A minibinder for the Holliday junction resolvase RecU

The binder covers a helical face of RecU from Staphylococcaceae, along with the target's N-terminal tail and a loop near its C-terminus. This surface mixes greasy side chains with charged and polar ones, and the 67-residue binder meets it with strands and their connecting loops. Every structure and binding outcome here comes from computation rather than experiment.

Target sequence: MAVRNVNTSNRGKWLEDAITACNRMYSLKGVAQIDKIATPMKPKSRSGQVIGAKYTEKSTVDFVGTLKGGRSIAFDTKQCKAPRMPLTNIKQHQIDYLTKVHELGGEAFLLILFTTENELYKLDISQLNVLGKELTRQSIPLQWFRDNLEPIRSGNGVIYDYLEGLVD

Starting binder: MLRRFKADLRDLPDDAYKVYESDNLVQFARKDGDKIHFFLFNKETGKLIADWYTPAEEFPELSKKLE

Predicted structure:
């Protein structure tokens, strides 16, 4: 499978959409059920009529689900146009949530797409936590990803086979 | 079959089954013998991002819908 004509015009939504397509395929294959978590909203002034809505603060990550066999999975997606991932792009509540999922025995990570190079990597939360302690800089360069991780490839019916090695 | 779907979303047959759609992309499937042929398009440009074949047995419920 060759990937071509990738479009980044939807500024940070491309990866979420592509992963959602992958999740649909994983569900159809029966290997995972992974859903995008919407930002919660509270209705304003109800007397049998909704007059507005207000977003509340999200306390989870963008994607949560269950792998075949019952193991939990949780992750966020990040897009980087420059050949580095700023650590400030990762919110503390995301780190806290993913760390808890990992401590409970689940799969917890970030999916990071370098959009110019079209390279996607899975960074486990345990690796992120180690990097956060060791780096004196505020970003992780693309070269670190290339040296330490395998890029996620297309395969098994999905454009980004990010569950490779996690499911049968 | 690849030659029919390489070019453009506008060339997709009307009977292609839509398996997913978002603001940015749309994905279709067709049964092709014992395989399913998938197509992923960029909606802004109308161009094919990728197409691939998978054994139909990997998608038993989708395979039934495509019959």
């Amino acid at each position: 499978m060759a990937v071509r004509n990738v479009n980044t015009s939807n500024r940070g939504k491309w990866l979420e959409d592509a992963i959602t397509a992958c999740n649909r395929m994983y569900s159809l294959k029966g290997v995972a059920q992974i859903d995008k978590i919407a930002t919660p909203m509270k209705p304003k002034s109800r007397s049998g009529q909704v007059i507005g809505a207000k977003y509340t603060e999200k306390s989870t990550v963008d994607f949560v689900g269950t792998l075949k066999g019952g193991r939990s999975i949780a992750f966020d997606t990040k897009q980087c146009k420059a050949p580095r991932m700023p650590l400030t792009n990762i919110k503390q509540h995301q780190i806290d949530y993913l760390t808890k999922v990992h401590e409970l025995g689940g799969e917890a990570f970030l999916l990071i797409l370098f959009t110019t190079e079209n390279e996607l990597y899975k960074l486990d939360i345990s690796q992120l936590n180690v990097l956060g302690k060791e780096l004196t800089r505020q970003s992780i360069p693309l070269q670190w990803f290339r040296d330490n991780l395998e890029p996620i490839r297309s395969g098994n019916g999905v454009i980004y086979d990010y569950l490779e090695g996690l499911v049968d | 079959m690849l030659r029919r779907f390489k070019a453009d979303l506008r060339d997709l047959p009307d009977d292609a089954y839509k398996v997913y759609e978002s603001d940015n992309l749309v994905q279709f499937a067709r049964k092709d013998g014992d395989k399913i042929h998938f197509f992923l398009f960029n909606k802004e440009t109308g161009k094919l991002i990728a197409d691939w074949y998978t054994p139909a047995e990997e998608f038993p419920e989708l395979s039934k819908k495509l019959e």

Each trial makes its substitutions in the incumbent, the best design so far, and is judged against it.

Trial 1. How would you characterise the impact of binder Leu48 to Ile and Ile49 to Lys on the bound state?

Prediction: It is destabilised, and no reliable pose emerges. In the incumbent, the backbones of these residues hydrogen-bond to target Asn5 and Arg4, and Ile49 rests against target Trp14. Lysine probably suits that greasy spot poorly, though either substitution could be responsible.

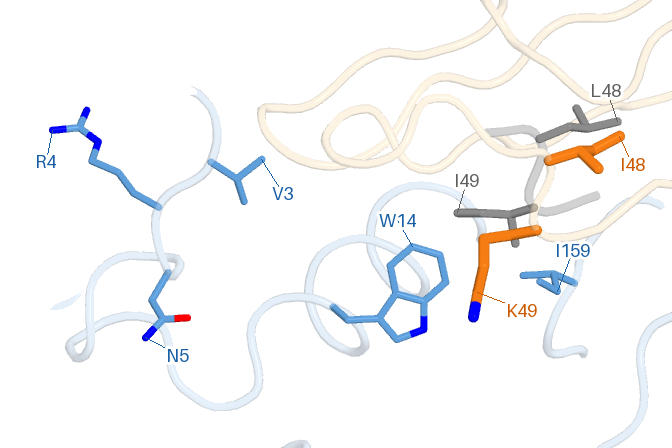
Binder Leu48 to Ile and Ile49 to Lys near target Arg4, Asn5 and Trp14, with old side chains gray, new ones orange and target residues blue. Only one of the repeated predictions is pictured each time, with dashes for its possible hydrogen bonds; the text goes by what most predictions agree on, which may be fewer bonds.

Trial 2. Would you keep or drop the variant with binder Asp23 to Asn and Asn42 to Leu?

Prediction: Either way; binding hardly shifts, so the incumbent stays. Loop position 23 only grazes target Asp17 in both forms. Strand residue Asn42 brushes target Asn5 and Asn7, whereas leucine lies against target Arg11, which also gains a salt bridge to binder Glu44. These new contacts bring no clear net benefit.

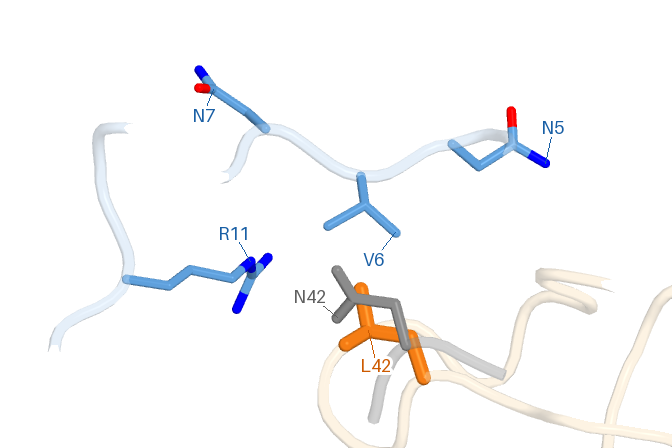
Binder Asn42 to Leu near target Asn5, Asn7 and Arg11.

Trial 3. Do binder Lys6 to Phe and Val19 to Ile hurt or help binding?

Prediction: They help, and both carry forward. Loop position 6 makes no lasting target contact before or after, and position 19, in the first strand, keeps its backbone hydrogen bond to target Arg24. Both substitutions add hydrophobic bulk, but the contacts do not explain the gain.

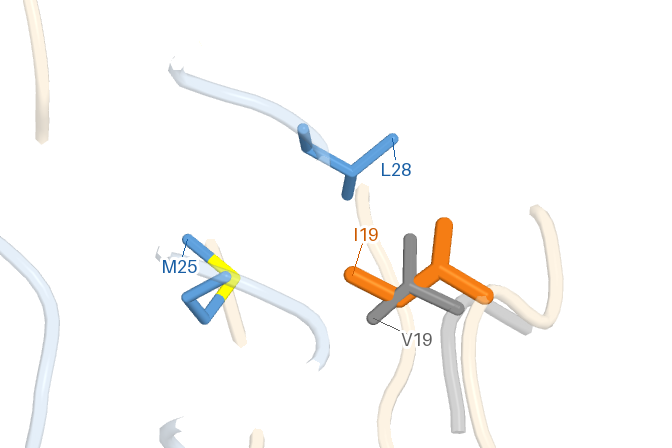
Binder Val19 to Ile near target Met25 and Leu28.

Trial 4. Would one anticipate the binder Phe59 to Tyr variant to bind less well than the incumbent?

Prediction: No; better binding is anticipated, and Tyr59 is adopted. The loop phenylalanine lies against target Met25 and Lys29. Tyrosine keeps these contacts, adds target Leu28 and hydrogen-bonds to the backbone of target Asn156. Its hydroxyl probably helps by tying the ring to the target's loop without sacrificing packing on the helix. Meanwhile, binder Ile19 trades its bond to target Arg24 for contact with Met25, and binder Tyr20 gains a hydrogen bond to target Asp17.

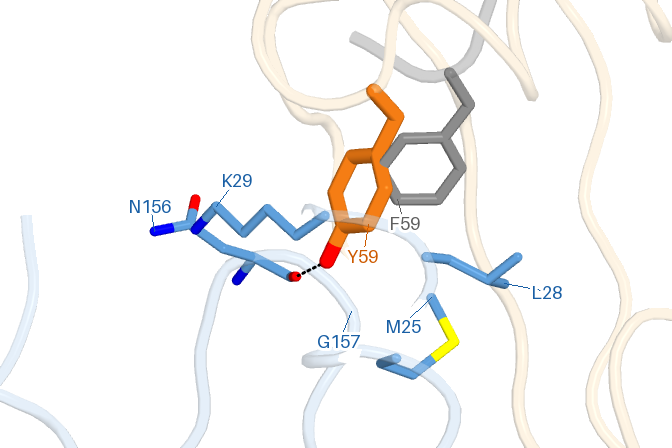
Binder Phe59 to Tyr near target Met25, Leu28, Lys29 and Asn156.

Trial 5. Is binding better after binder Gln27 to Arg and Tyr59 to Ile, or not?

Prediction: It is much worse, with no dependable pose, and the incumbent stays. Gln27, in the second strand, touches target Met25 and hydrogen-bonds to the backbone of target Gly157. Arginine may be too long and charged for that space, while isoleucine lacks the ring and hydroxyl of Tyr59. Their effects cannot be separated.

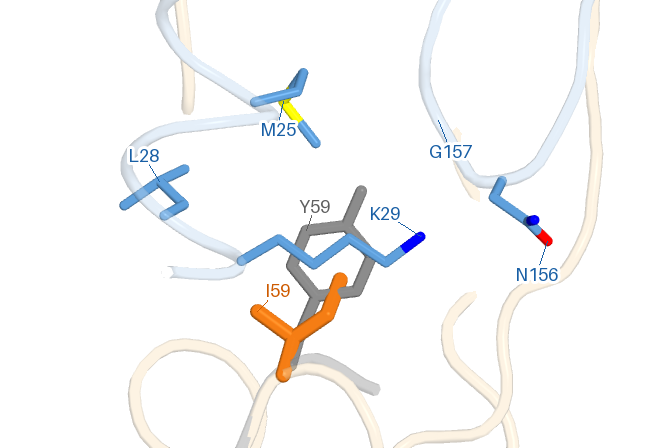
Binder Tyr59 to Ile, overlaid on the incumbent's pose, near target Met25, Leu28, Lys29 and Asn156.

Trial 6. What do binder Arg4 to Asn and Leu25 to Val do to the bound state?

Prediction: They greatly destabilise it, leaving the pose uncertain, and neither is kept. Binder Arg4 has no stable target contact, but Leu25 extends from the second strand onto target Trp14 and Ala18. That makes the shorter valine the likelier cause, although this pair alone cannot establish it.

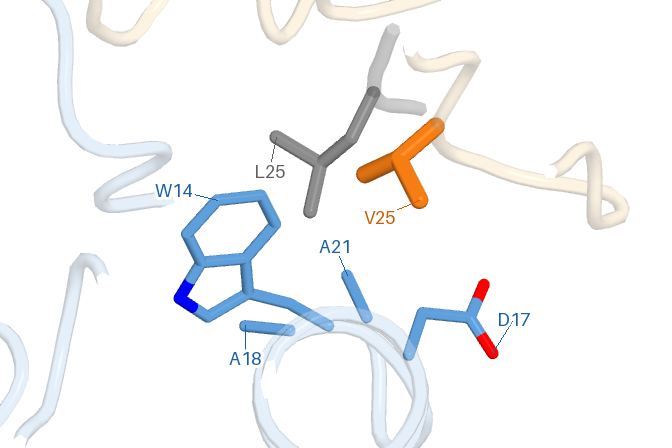
Binder Leu25 to Val near target Trp14, Asp17, Ala18 and Ala21.

Trial 7. Would you keep or drop binder Leu25 to Val on its own?

Prediction: Drop it; binding suffers badly. Valine still touches target Trp14 but no longer reaches Ala18, and binder Asn24 loses its contact with that tryptophan. This substitution is enough for a large loss, probably because leucine's length fills the space over the small alanine.

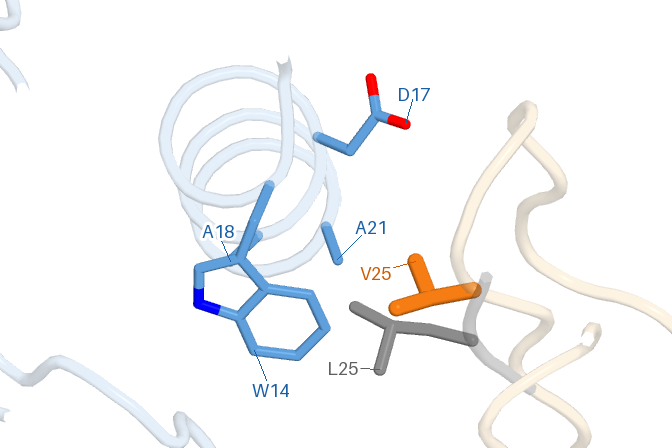
Binder Leu25 to Val beside target Trp14 and Ala18.

Trial 8. Do binder Asp8 to Glu and Ser22 to Ala hurt or help binding?

Prediction: They hurt, and the incumbent stays. Loop position 8 has no persistent target contact in either form. Ser22 hydrogen-bonds to target Asp17, whereas alanine can only rest against it, and binder Tyr20 also loses its bond to that aspartate. Depriving a carboxylate of partners is plausibly costly, but the serine substitution is not isolated.

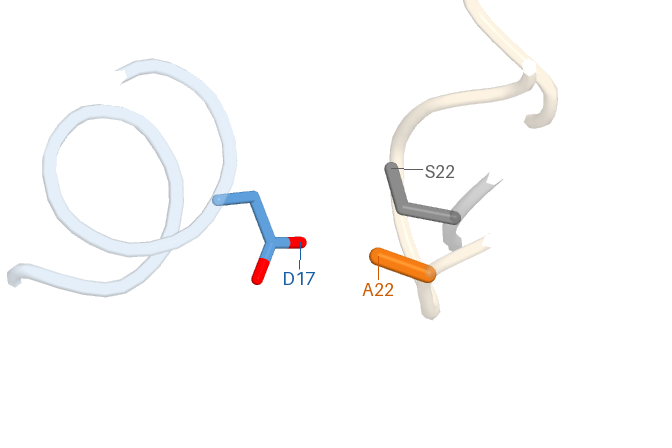
Binder Ser22 to Ala beside target Asp17.

Trial 9. Would one anticipate weaker binding with binder Leu25 to Gly and Asn42 to Val?

Prediction: Yes, far weaker, with no trustworthy pose, so both are discarded. Glycine removes the side chain covering target Trp14 and Ala18, and may loosen the strand. Valine cannot make the side-chain hydrogen bond that Asn42 now forms with the backbone of target Asn5. Either loss could contribute.

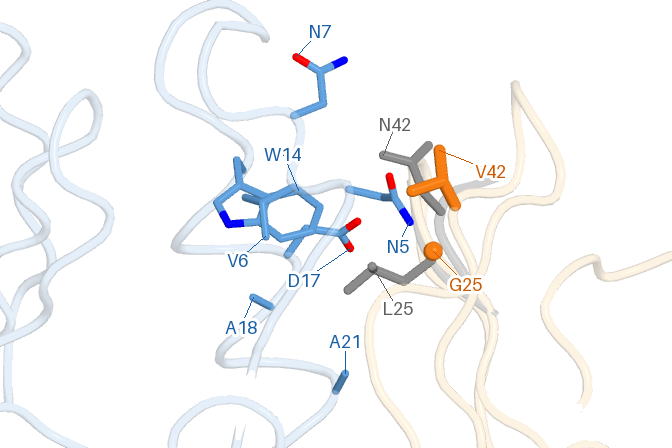
Binder Leu25 to Gly and Asn42 to Val, overlaid on the incumbent's pose, near target Asn5, Trp14 and Ala18.

Trial 10. Is binding better after binder Leu25 to Ile and Glu58 to Arg, or not?

Prediction: It is much worse, the pose is unresolved, and the incumbent stays. Isoleucine matches leucine in size but, like valine, branches near the backbone, so it may fit target Trp14 and Ala18 poorly. Loop residue Glu58 forms a salt bridge with target Lys29, which arginine would replace with like charges. Both explanations remain open.

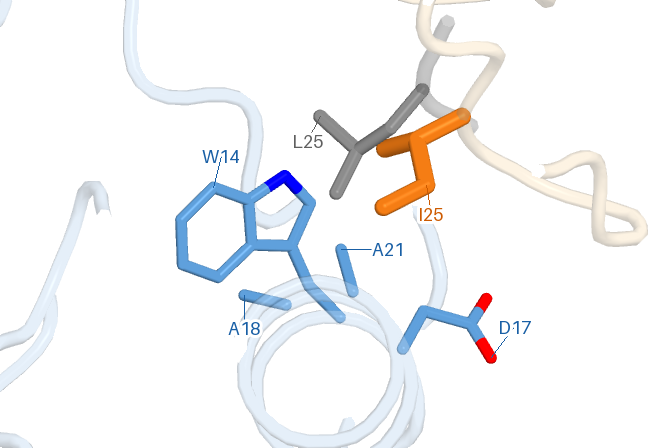
Binder Leu25 to Ile near target Trp14, Ala18 and Ala21.

Trial 11. How do binder Tyr20 to Pro and Tyr59 to Phe affect the bound state?

Prediction: It is strongly destabilised, with no credible pose, and neither is kept. Tyr20 lies across target Thr20, Ala21 and Arg24 and hydrogen-bonds to Asp17. Proline removes that aromatic surface and tends to disrupt strands. Phe59 gives up the hydroxyl that bonds to target Asn156, but earlier designs held a pose with it, so proline is the stronger suspect.

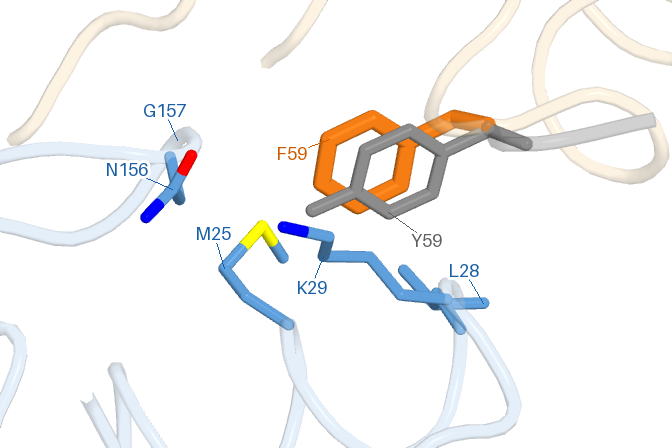
Binder Tyr59 to Phe near target Met25, Leu28, Lys29 and Asn156.

Trial 12. Would you keep or drop binder Asp8 to Glu on its own?

Prediction: Drop it; binding suffers. Neither residue holds a target contact, yet binder Tyr20 and Gln27 lose their hydrogen bonds to target Asp17 and Gly157. The effect is presumably indirect. The same losses appear in trial 8, so that setback cannot simply be assigned to binder Ala22.

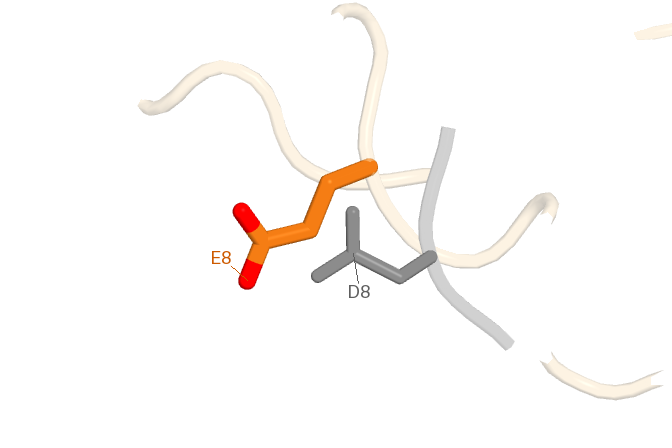
Binder Asp8 to Glu, with no target residue close enough to draw.

Trial 13. Does binder Asn24 to Thr hurt or help binding?

Prediction: It hurts, so asparagine stays. This loop residue hydrogen-bonds to target Asn10 and Asp17 and leans on Trp14. Threonine keeps the side-chain and backbone bonds to Asp17 but loses the other contacts. The longer amide seems better able to span this partly polar, partly aromatic patch.

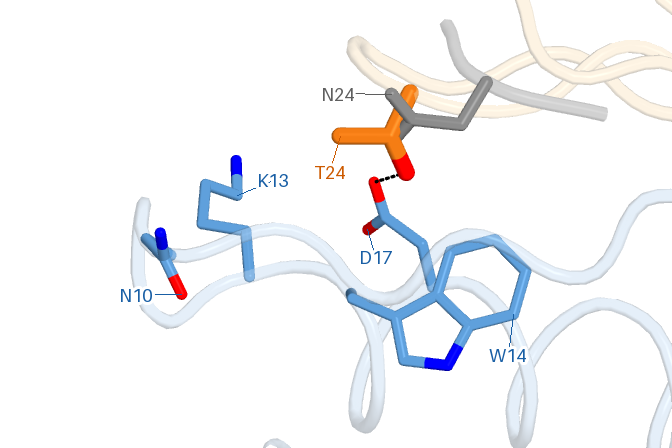
Binder Asn24 to Thr near target Asn10, Trp14 and Asp17.

Trial 14. Would one anticipate weaker binding with binder Asp23 to Tyr and Lys47 to Leu?

Prediction: No; better binding is anticipated, and both carry forward. Asp23 only skims target Asp17, whereas Tyr23 hydrogen-bonds to it through the backbone. Loop position 47 rests on target Asn5 as either lysine or leucine. Binder Tyr20 gains target Met25 while giving up Thr20 and its bond to Asp17. Removing a negative charge near Asp17 may help, but the pair containing Asn23 brought no gain in trial 2, and neither substitution here is tested alone.

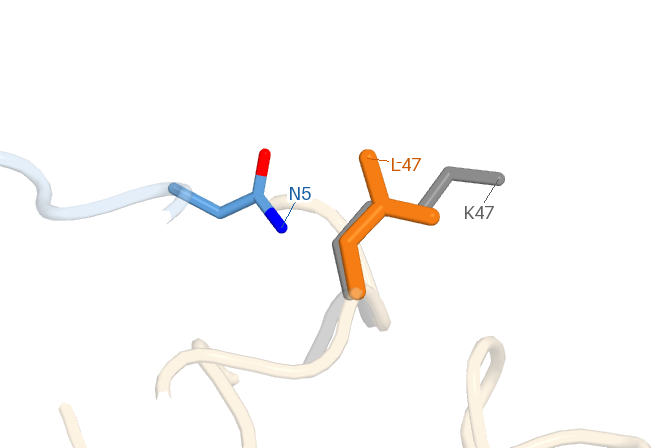
Binder Lys47 to Leu beside target Asn5.

Trial 15. Is binding better after binder Phe5 to Arg, or not?

Prediction: It is much worse, so phenylalanine stays. Neither residue at this loop position makes lasting target contact, yet binder Tyr23 loses its bond to target Asp17 and binder Asn24 leaves target Trp14. Phe5 may support the binder's own fold, though the interface contacts cannot confirm this.

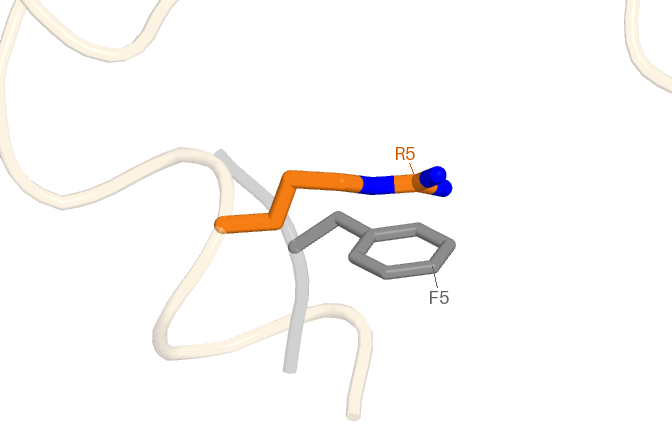
Binder Phe5 to Arg, with no target residue close enough to draw.

Trial 16. How would you characterise the impact of binder Ala7 to Gly and Asn24 to Thr on the bound state?

Prediction: It is greatly destabilised, and the incumbent stays. Position 7 has no steady hold on the target in either form. Thr24 keeps its bonds to target Asp17 and touches Asn10, but again loses Trp14, and binder Tyr23 loses its bond to Asp17. Glycine's flexibility may add to the damage, although the incumbent has changed since threonine was tried alone.

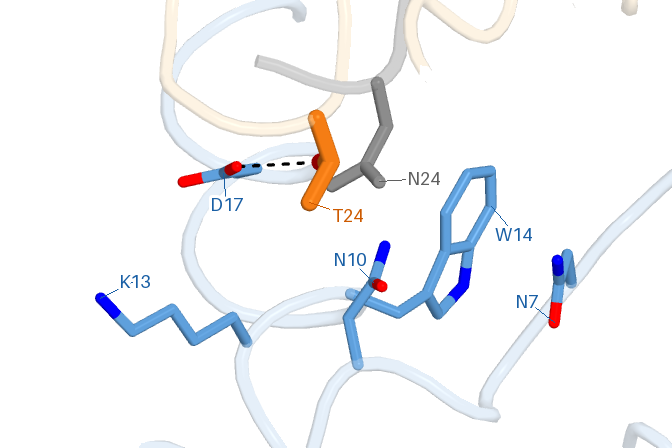
Binder Asn24 to Thr near target Asn10, Lys13, Trp14 and Asp17.

The best design comes from trial 14 and carries Lys6 to Phe, Val19 to Ile, Asp23 to Tyr, Lys47 to Leu and Phe59 to Tyr. It is predicted to bind far better than the start, with a confidently modelled interface.

Final binder: MLRRFFADLRDLPDDAYKIYESYNLVQFARKDGDKIHFFLFNKETGLLIADWYTPAEEYPELSKKLE

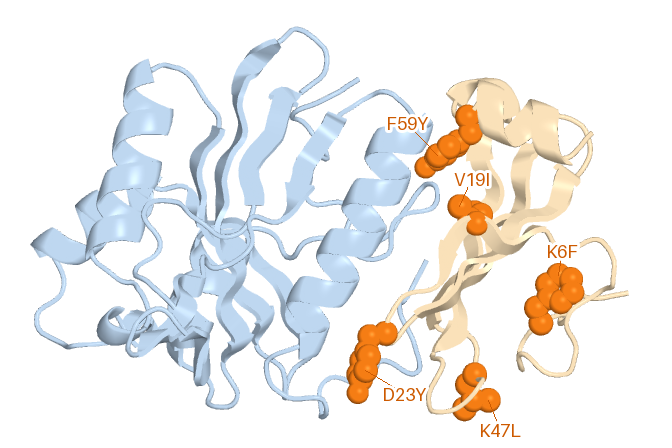
The final complex, with the target pale blue, the binder pale orange and side chains that differ from the start as orange spheres.

On the target's helical face, the predictions favor leucine at binder position 25 to cover target Trp14 and Ala18, and asparagine at 24 to reach both Trp14 and Asp17. Binder Ser22 and the Tyr23 backbone give that aspartate further hydrogen bonds. Around target Met25, they favor tyrosine at binder position 59, whose hydroxyl reaches the Asn156 backbone. Binder Ile19, Tyr20, Gln27 and Phe38 complete this packing, while acidic Glu58 pairs with target Lys29.

At the edges, the favored design holds the target's tail through the backbones of binder Leu48 and Ile49, and covers the target loop from Ser154 to Ile159 with the large ring of binder Trp52, though that residue is never varied.

The predictions argue against shortening binder Leu25 or placing threonine at 24. Less certainly, since they appear only in pairs, they disfavor proline at 20, isoleucine at 25 or 59, and positive charges at 27, 49 or 58. They also favor keeping binder Phe5 and Asp8, which matter despite making no lasting contact with RecU.